# Side-chain substitutions in a nanobody modelled against an acyl dehydratase

The target was an acyl dehydratase from Actinomycetes, or possibly one domain of it: MELPVQTYRVTRADLVRYAGASGDFNPIHWSDRTATGVGLPGVIAHGMFTMALVGRAVAGWAGSPDAVVDFGVRFTRPVVVPDTDEGTEIEVAAVVKEVTEDGLTRLDITATCRGEKVLSQARALVRTTR

The starting binder was a nanobody (VHH): QVQLQESGGGLVQAGGSLRLSCAASGNTSNIYIMGWYRQAPGKERELVAGIDYDGRINYADSVKGRFTISRDNAKNTVYLQMNSLKPEDTAVYYCAVLEYDGDGTGSVTRYWGQGTQVTVSS

Predicted structure:
């Protein structure tokens, strides 16, 4: 069973906001000079920012953040955010893997940016709503 | 926790060619970008070329058309074929790798090689 795809726009302004909120001011998240100097194609999103967007999608599918029992990801590719008003987009998709006897639903999650997976082992456990 | 070993530097006449190689060892499972940097005396270290795990390549403008980067993911080895060498290419060349998510938090870490001297005589 496939859940409705969720799409999130990510801009440089979003990363500036997240840096302030998280206290993670590593210049690879706001300086093209620093990012390209270390070999990246440009500024990248914080890994935890990407995880937070996926968590929002999970909460949305579950109907409430309170329904999310467990959630985990691994990071496989950085999300490059160009210096444009359009930024980039992250698409989050999920399939229902299992509905347990305890009334929990296991989700296998795919997060992509520009057609490539940016997370692996992305999984959630949510309370089943009827 | 990544170790890098460069080879292939040396002295060459202008117009000549050299091939650099760099093998990565240790914990290599999270290597994302492999690349080459160079530092001439009195100058800052600069990116020459990089290649990511998916084969995407970036070159400095000063070497486009003359240098070719390639990568063997099975051997964790990156190569730089340097053709049409000029005296201004004289520098210490450093292999570098960019590790992504080595700690599970989506962080970025860079490791450097010891460097290999390339000298281009006129």
């Amino acid at each position: 069973m496939e859940l409705p795809v969720q799409t999130y726009r990510v801009t440089r302004a979003d990363l500036v906001r997240y840096a302030g909120a998280s206290g993670d001011f590593n210049p690879i998240h706001w300086s093209d000079r620093t990012a390209t100097g270390v070999g990246l194609p440009g500024v990248i999103a914080h890994g935890m920012f990407t995880m937070a967007l996926v968590g929002r999608a999970v909460a949305g599918w579950a109907g409430s953040p309170d329904a999310v029992v467990d959630f985990g990801v691994r990071f496989t590719r950085p999300v490059v955010v160009p210096d444009t008003d359009e930024g980039t987009e992250i698409e989050v998709a999920a399939v229902v893997k299992e509905v347990t006897e305890d009334g929990l639903t296991r989700l296998d999650i795919t997060a992509t940016c520009r057609g490539e997976k940016v997370l692996s082992q992305a999984r959630a456990l949510v309370r089943t709503t009827r | 926790q990544v170790q890098l070993q460069e080879s292939g530097g040396g002295l060459v006449q202008a117009g000549g060619s050299l091939r650099l190689s760099c093998a990565a060892s240790g914990n290599t499972s999270n290597i994302y970008i492999m690349g080459w940097y160079r530092q001439a005396p009195g100058k800052e270290r600069e990116l020459v070329a990089g290649i990511d795990y998916d084969g995407r390549i970036n070159y400095a403008d000063s070497v486009k058309g003359r240098f070719t980067i390639s990568r063997d993911n099975a051997k964790n080895t990156v190569y730089l074929q340097m053709n049409s060498l000029k005296p201004e290419d004289t520098a210490v060349y450093y292999c570098a790798v960019l590790e992504y998510d080595g700690d599970g938090t989506g962080s970025v870490t860079r490791y450097w090689g010891q460097g290999t001297q390339v000298t281009v005589s006129s």

Residues are numbered sequentially along each chain, not by an antibody scheme. The site comprised target I28, T36, G37, V38, G47 and M48 in helices, and G39, L40, R74, F75, T76, R77, P78 and E116 in loops. The nanobody met it with all three complementarity-determining regions (CDRs) and with framework residue Y37, which hydrogen-bonded to the backbone of target G37.

All structures and binding effects described here were computed and would need confirming by experiment. Each step altered the parent sequence, meaning the best binder found up to that point.

Step 1. L98I+G104P altered CDR3, where L98 packed against target V38 and L40 and G104 grazed target F75. Compared with the parent sequence, the variant showed a large loss of predicted affinity. No reliable model of the complex emerged. Isoleucine branches close to the backbone and proline restricts backbone rotation, so either might have distorted the loop.

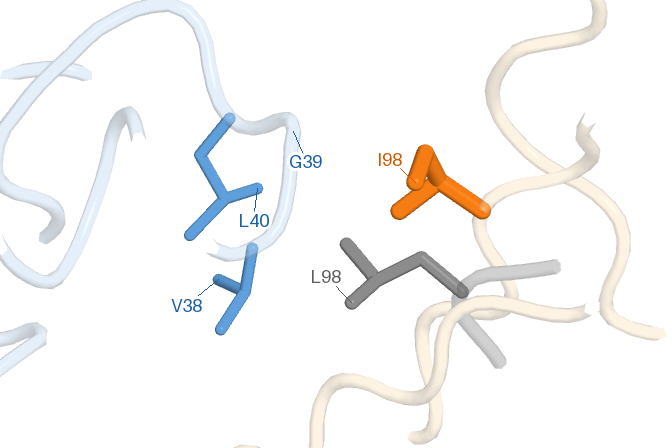
L98I beside target V38, G39 and L40, with the old side chain in gray, the new one in orange and target residues in blue. Each close-up shows one of several predicted models, with close polar atoms joined by dashes; the description keeps to bonds found in a majority of the models.

Step 2. D101E lengthened a CDR3 side chain that packed against target F75 and hydrogen-bonded to its backbone. The variant was predicted to bind more loosely. Glutamate only brushed F75, and the salt bridge from binder R56 to target E116 also disappeared. With the charge unchanged, the likely fault was reach: the extra methylene could have carried the carboxylate past its partner.

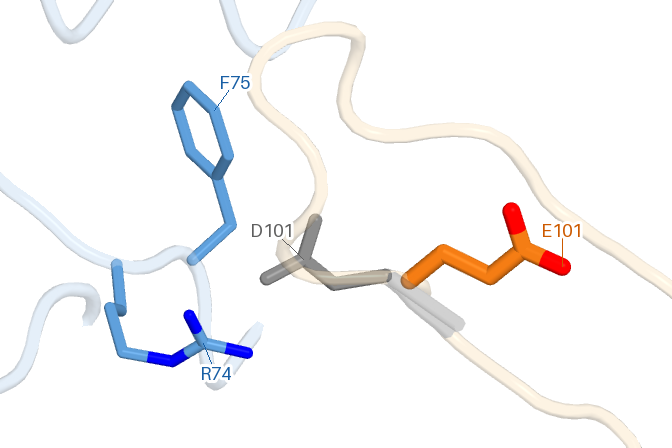
D101E beside target R74 and F75.

Step 3. Y32F+L98F replaced a CDR1 tyrosine resting on target P78 and the leucine against target V38 and L40. The computed consequence for complex formation was a large loss. The binder could not be placed with confidence, leaving no contacts to explain the result. The missing hydroxyl at 32 and the bulkier ring at 98 were both possible causes.

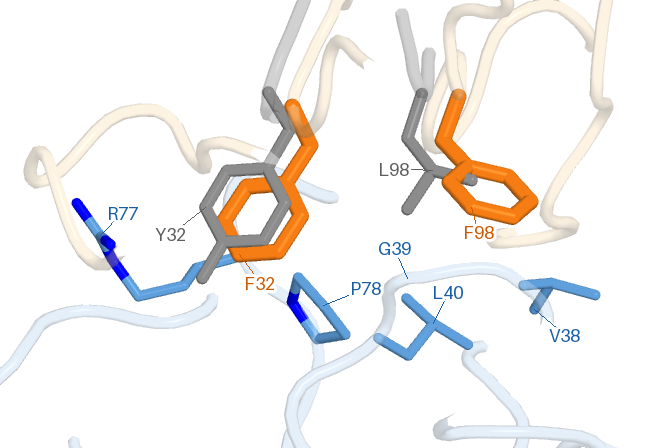
Y32F+L98F beside target V38, G39, L40, R77 and P78.

Step 4. V108S+R110N changed two CDR3 residues. V108 packed against target I28, while R110 lay against target V38 and hydrogen-bonded to the backbone of G37 and V38. In the prediction, the pair greatly hindered binding. Serine barely reached target I28 and I44, and asparagine kept the V38 packing without the hydrogen bonds. Either the reduced nonpolar contact or the shorter side chain at 110 could have been responsible.

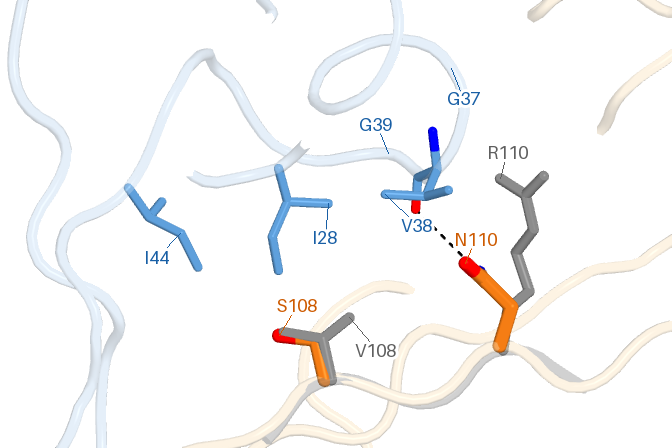
V108S+R110N beside target I28, G37, V38, G39 and I44.

Step 5. Y53R+G102A replaced residues in CDR2 and CDR3, neither of which made steady contact with the target. The variant showed a gain in predicted affinity and became the parent sequence. R53 hydrogen-bonded to both the backbone and side chain of target T76, despite lying near the like charge of target R77. A102 made no steady contact, but the backbone of binder D101 gained a hydrogen bond to target R74. Arginine's reach and alanine's stiffening of the loop were both plausible contributors.

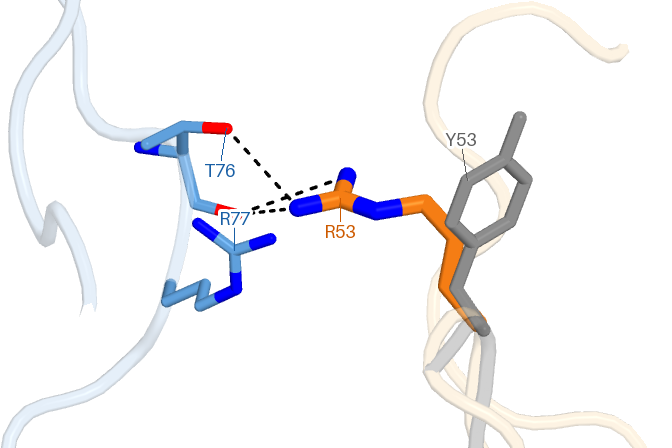
Y53R beside target T76 and R77.

Step 6. D54I+L98V replaced a CDR2 aspartate, which formed a salt bridge with target R77 near the like-charged E116, and the leucine against target V38 and L40. The variant was expected to bind far more loosely. Isoleucine only skimmed R77 and E116, and valine scarcely reached V38. Binder R53 lost its hydrogen bonds to target T76, and binder D101 its bond to R74. Losing the salt bridge probably outweighed any relief of repulsion, although the thinner packing at 98 may also have mattered.

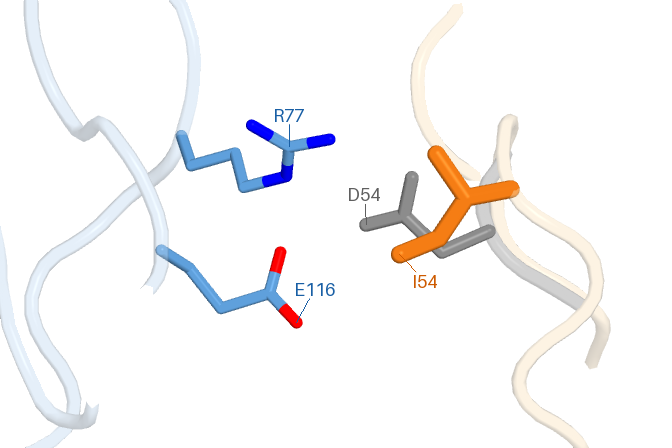
D54I beside target R77 and E116.

Step 7. Y32L+G104F exchanged the ring on target P78 and the glycine that lightly touched target R74 and F75. The modelled effect on complex formation was a loss. Leucine barely met target T76 and P78, and phenylalanine barely met M48 and F75. Binder N30 and A102 found new contacts at target R74 and F75, but binder Y37, R53 and D101 each gave up hydrogen bonding. The interface seemed to have shifted without either new side chain packing well.

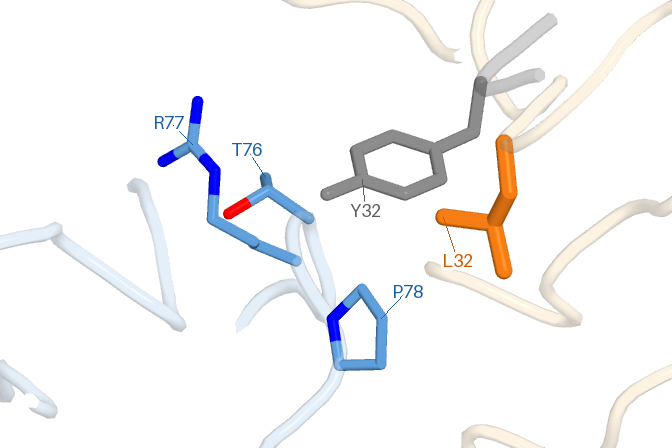
Y32L beside target T76, R77 and P78.

Step 8. I33V+G104A shortened a CDR1 residue packed against target L40 and added a methyl group to the glycine near target R74 and F75. Together they were predicted to hinder binding severely. Valine packed against target G39 instead, alanine grazed M48 and F75, and binder D101 lost its hydrogen bonds to R74 and F75. Even these small changes may have unseated the L40 contact and the neighbouring CDR3 loop.

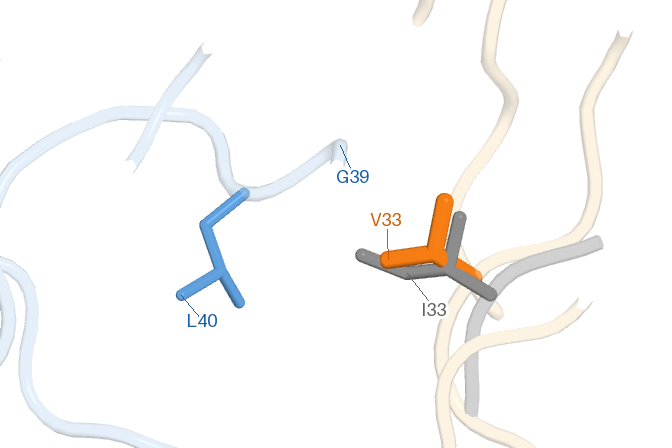
I33V beside target G39 and L40.

Step 9. M34R+R110Q changed a CDR1 methionine with no steady target contact and the arginine that packed against target V38 and hydrogen-bonded to the G37 backbone. Predicted affinity rose relative to the parent sequence, and both substitutions were carried forward. R34 made no steady contact either. Glutamine kept only the V38 packing, and binder Y37 lost a hydrogen bond to the backbone of target G39. These contacts did not explain the gain, but they suggested that a positive charge at 110 was dispensable.

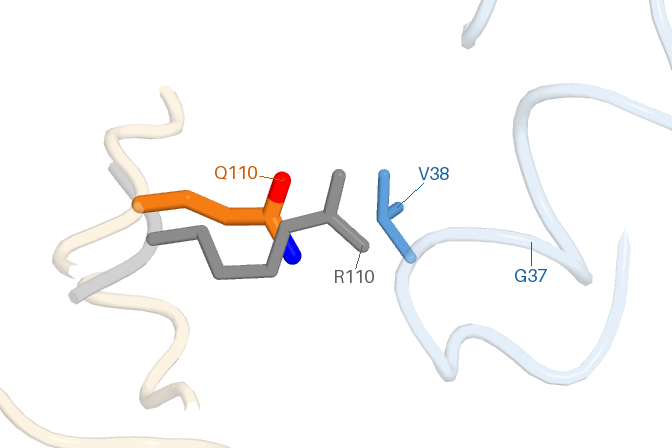
R110Q beside target G37 and V38.

Step 10. L98T put a small polar residue in place of the leucine, which now packed against target V38 alone. The variant was predicted to bind about as tightly as the parent sequence, and leucine was retained. Threonine hydrogen-bonded to the V38 backbone, while binder Y37 lost its own bond to that backbone. The new polar contact may have roughly offset what was given up.

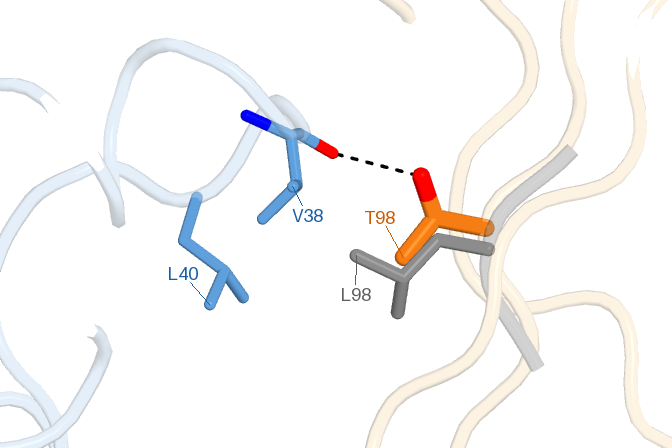
L98T beside target V38 and L40.

Step 11. Y32A+D54T removed the ring lying against target R77 and P78 and the carboxylate paired with R77. The computed result for complex formation was a large loss. Alanine made no steady contact, threonine hardly touched R77, and binder R53 lost its bond to the backbone of target T76. Contacts around target G37 to L40 were also rearranged. Weakening the hold on R77 from two positions at once was a likely cause.

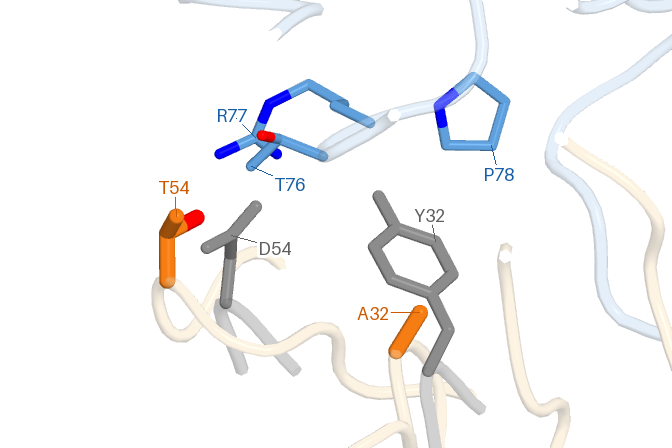
Y32A+D54T beside target T76, R77 and P78.

Step 12. Y32S+I33Y altered adjacent CDR1 residues, the first against target R77 and P78 and the second against target G39 and L40. The pair strongly hindered predicted binding. The model gave no dependable binding orientation. Serine may have left a gap, or tyrosine may have crowded the space that isoleucine had filled.

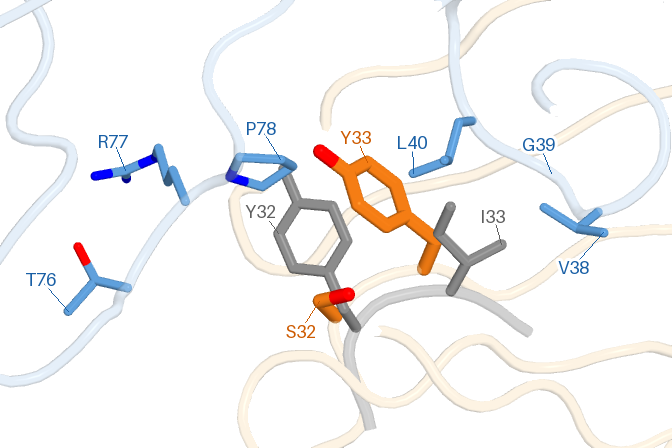
Y32S+I33Y beside target V38, G39, L40, T76, R77 and P78.

Step 13. G104T replaced only the glycine at the edge of target R74 and F75. Compared with the parent sequence, the variant lost predicted affinity. Threonine brushed target M48 and F75. Binder D101 lost its hydrogen bonds to R74 and F75, along with the salt bridge it had by then formed with R74. Binder D103 took over that bridge, and binder A102 bonded to the F75 backbone. As in steps 7 and 8, a side chain at 104 accompanied disruption at D101, suggesting that glycine allowed the loop its preferred shape.

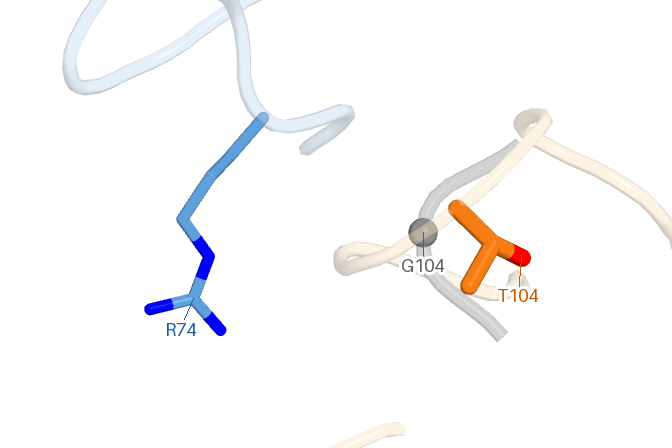
G104T beside target R74.

Step 14. D54V+D101W replaced two aspartates, one paired with target R77 and the other engaged with target R74 and F75. Binding was predicted to be much looser. No credible complex was obtained. Neither nonpolar replacement could form a salt bridge, which probably left both target arginines without their partners.

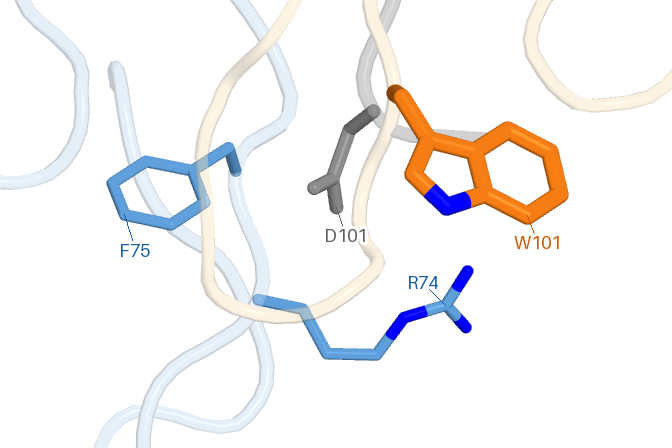
D101W beside target R74 and F75.

Step 15. Y100L replaced a CDR3 ring that lay along target F75, T76, R77 and P78. The predicted consequence for complex formation was a gain, and the variant became the parent sequence. Leucine packed against only T76 and R77. Binder L98 regained target L40, while binder V108 left target I28. The smaller side chain may have let CDR3 settle more comfortably, although the contacts alone did not establish this.

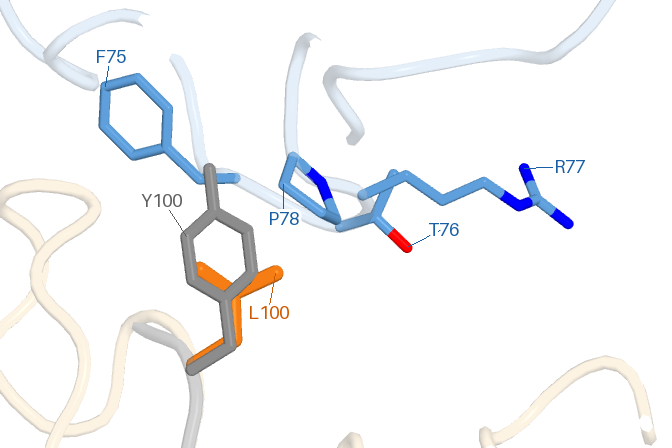
Y100L beside target F75, T76, R77 and P78.

Step 16. I33D+D54Y changed the isoleucine against target G39 and L40 and the aspartate paired with target R77. The combination was computed to hinder binding greatly. D33 barely touched G39, and binder Y37 lost its bond to target G37. Y54 packed against R77 and hydrogen-bonded to the backbone of target T76, while binder L100 and V108 gained packing on target F75 and I28, respectively. These additions apparently could not make up for the lost salt bridge and nonpolar contact with L40.

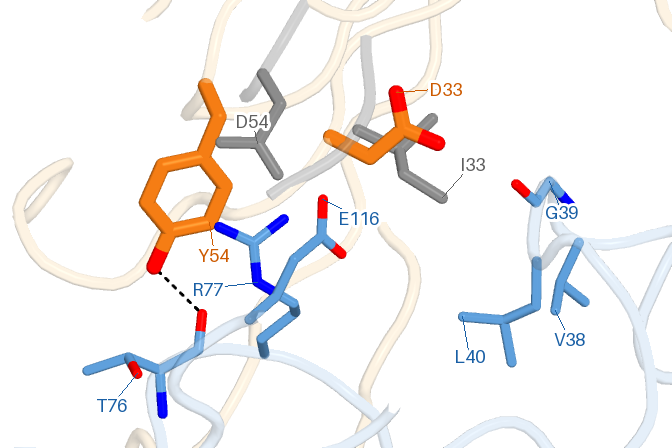
I33D+D54Y beside target V38, G39, L40, T76, R77 and E116.

Step 17. D54Y+L100P replaced the aspartate paired with target R77 and the leucine against target T76 and R77. Predicted affinity fell far below that of the parent sequence. Tyrosine packed against R77, and proline against T76 alone. Despite new contacts elsewhere, binder Y37 and D101 lost their hydrogen bonds to target G37 and R74, respectively. The missing charge, a loop constrained by proline, or both could account for the decline.

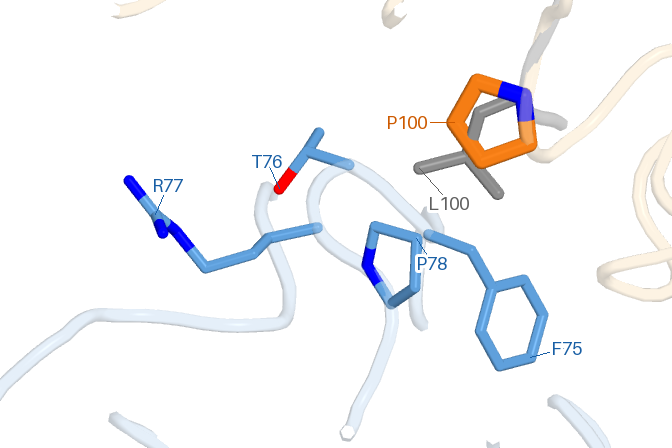
L100P beside target F75, T76, R77 and P78.

The best design was the product of step 15, carrying Y53R+G102A, M34R+R110Q and Y100L: QVQLQESGGGLVQAGGSLRLSCAASGNTSNIYIRGWYRQAPGKERELVAGIDRDGRINYADSVKGRFTISRDNAKNTVYLQMNSLKPEDTAVYYCAVLELDADGTGSVTQYWGQGTQVTVSS

It was predicted to bind far better than the starting nanobody, and its interface was modelled with confidence.

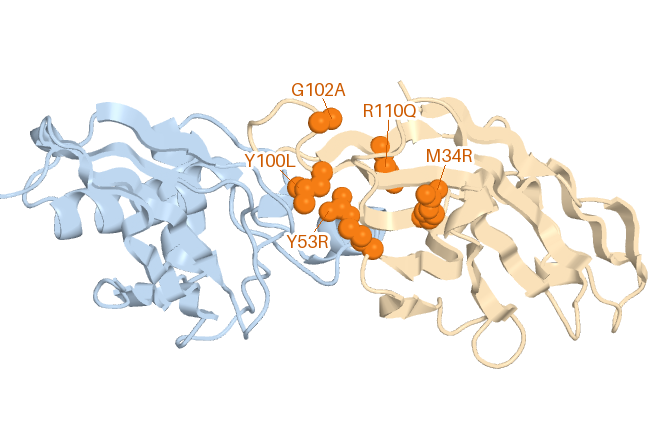
The whole final complex, with the target in pale blue, the binder in pale orange and side chains that differ from the start as orange spheres.

The predictions favored a binder that held two stretches of the target. Along target R74 to P78, they favored aspartate at binder position 101, engaging R74 and F75, and at 54, pairing with R77. Binder R53 hydrogen-bonded to T76, Y32 covered R77 and P78, and leucine was preferred to tyrosine at 100. Nearby, binder R56 balanced target E116. Along target G37 to L40, the favored arrangement combined backbone hydrogen bonds from binder Y37 with packing by I33, L98 and Q110, although threonine was tolerated at 98.

The predictions argued against lengthening D101 or adding a side chain at binder position 104. Every variant that replaced binder Y32, I33 or D54 also fared worse, though each carried a second substitution, so the case for keeping those residues was less direct.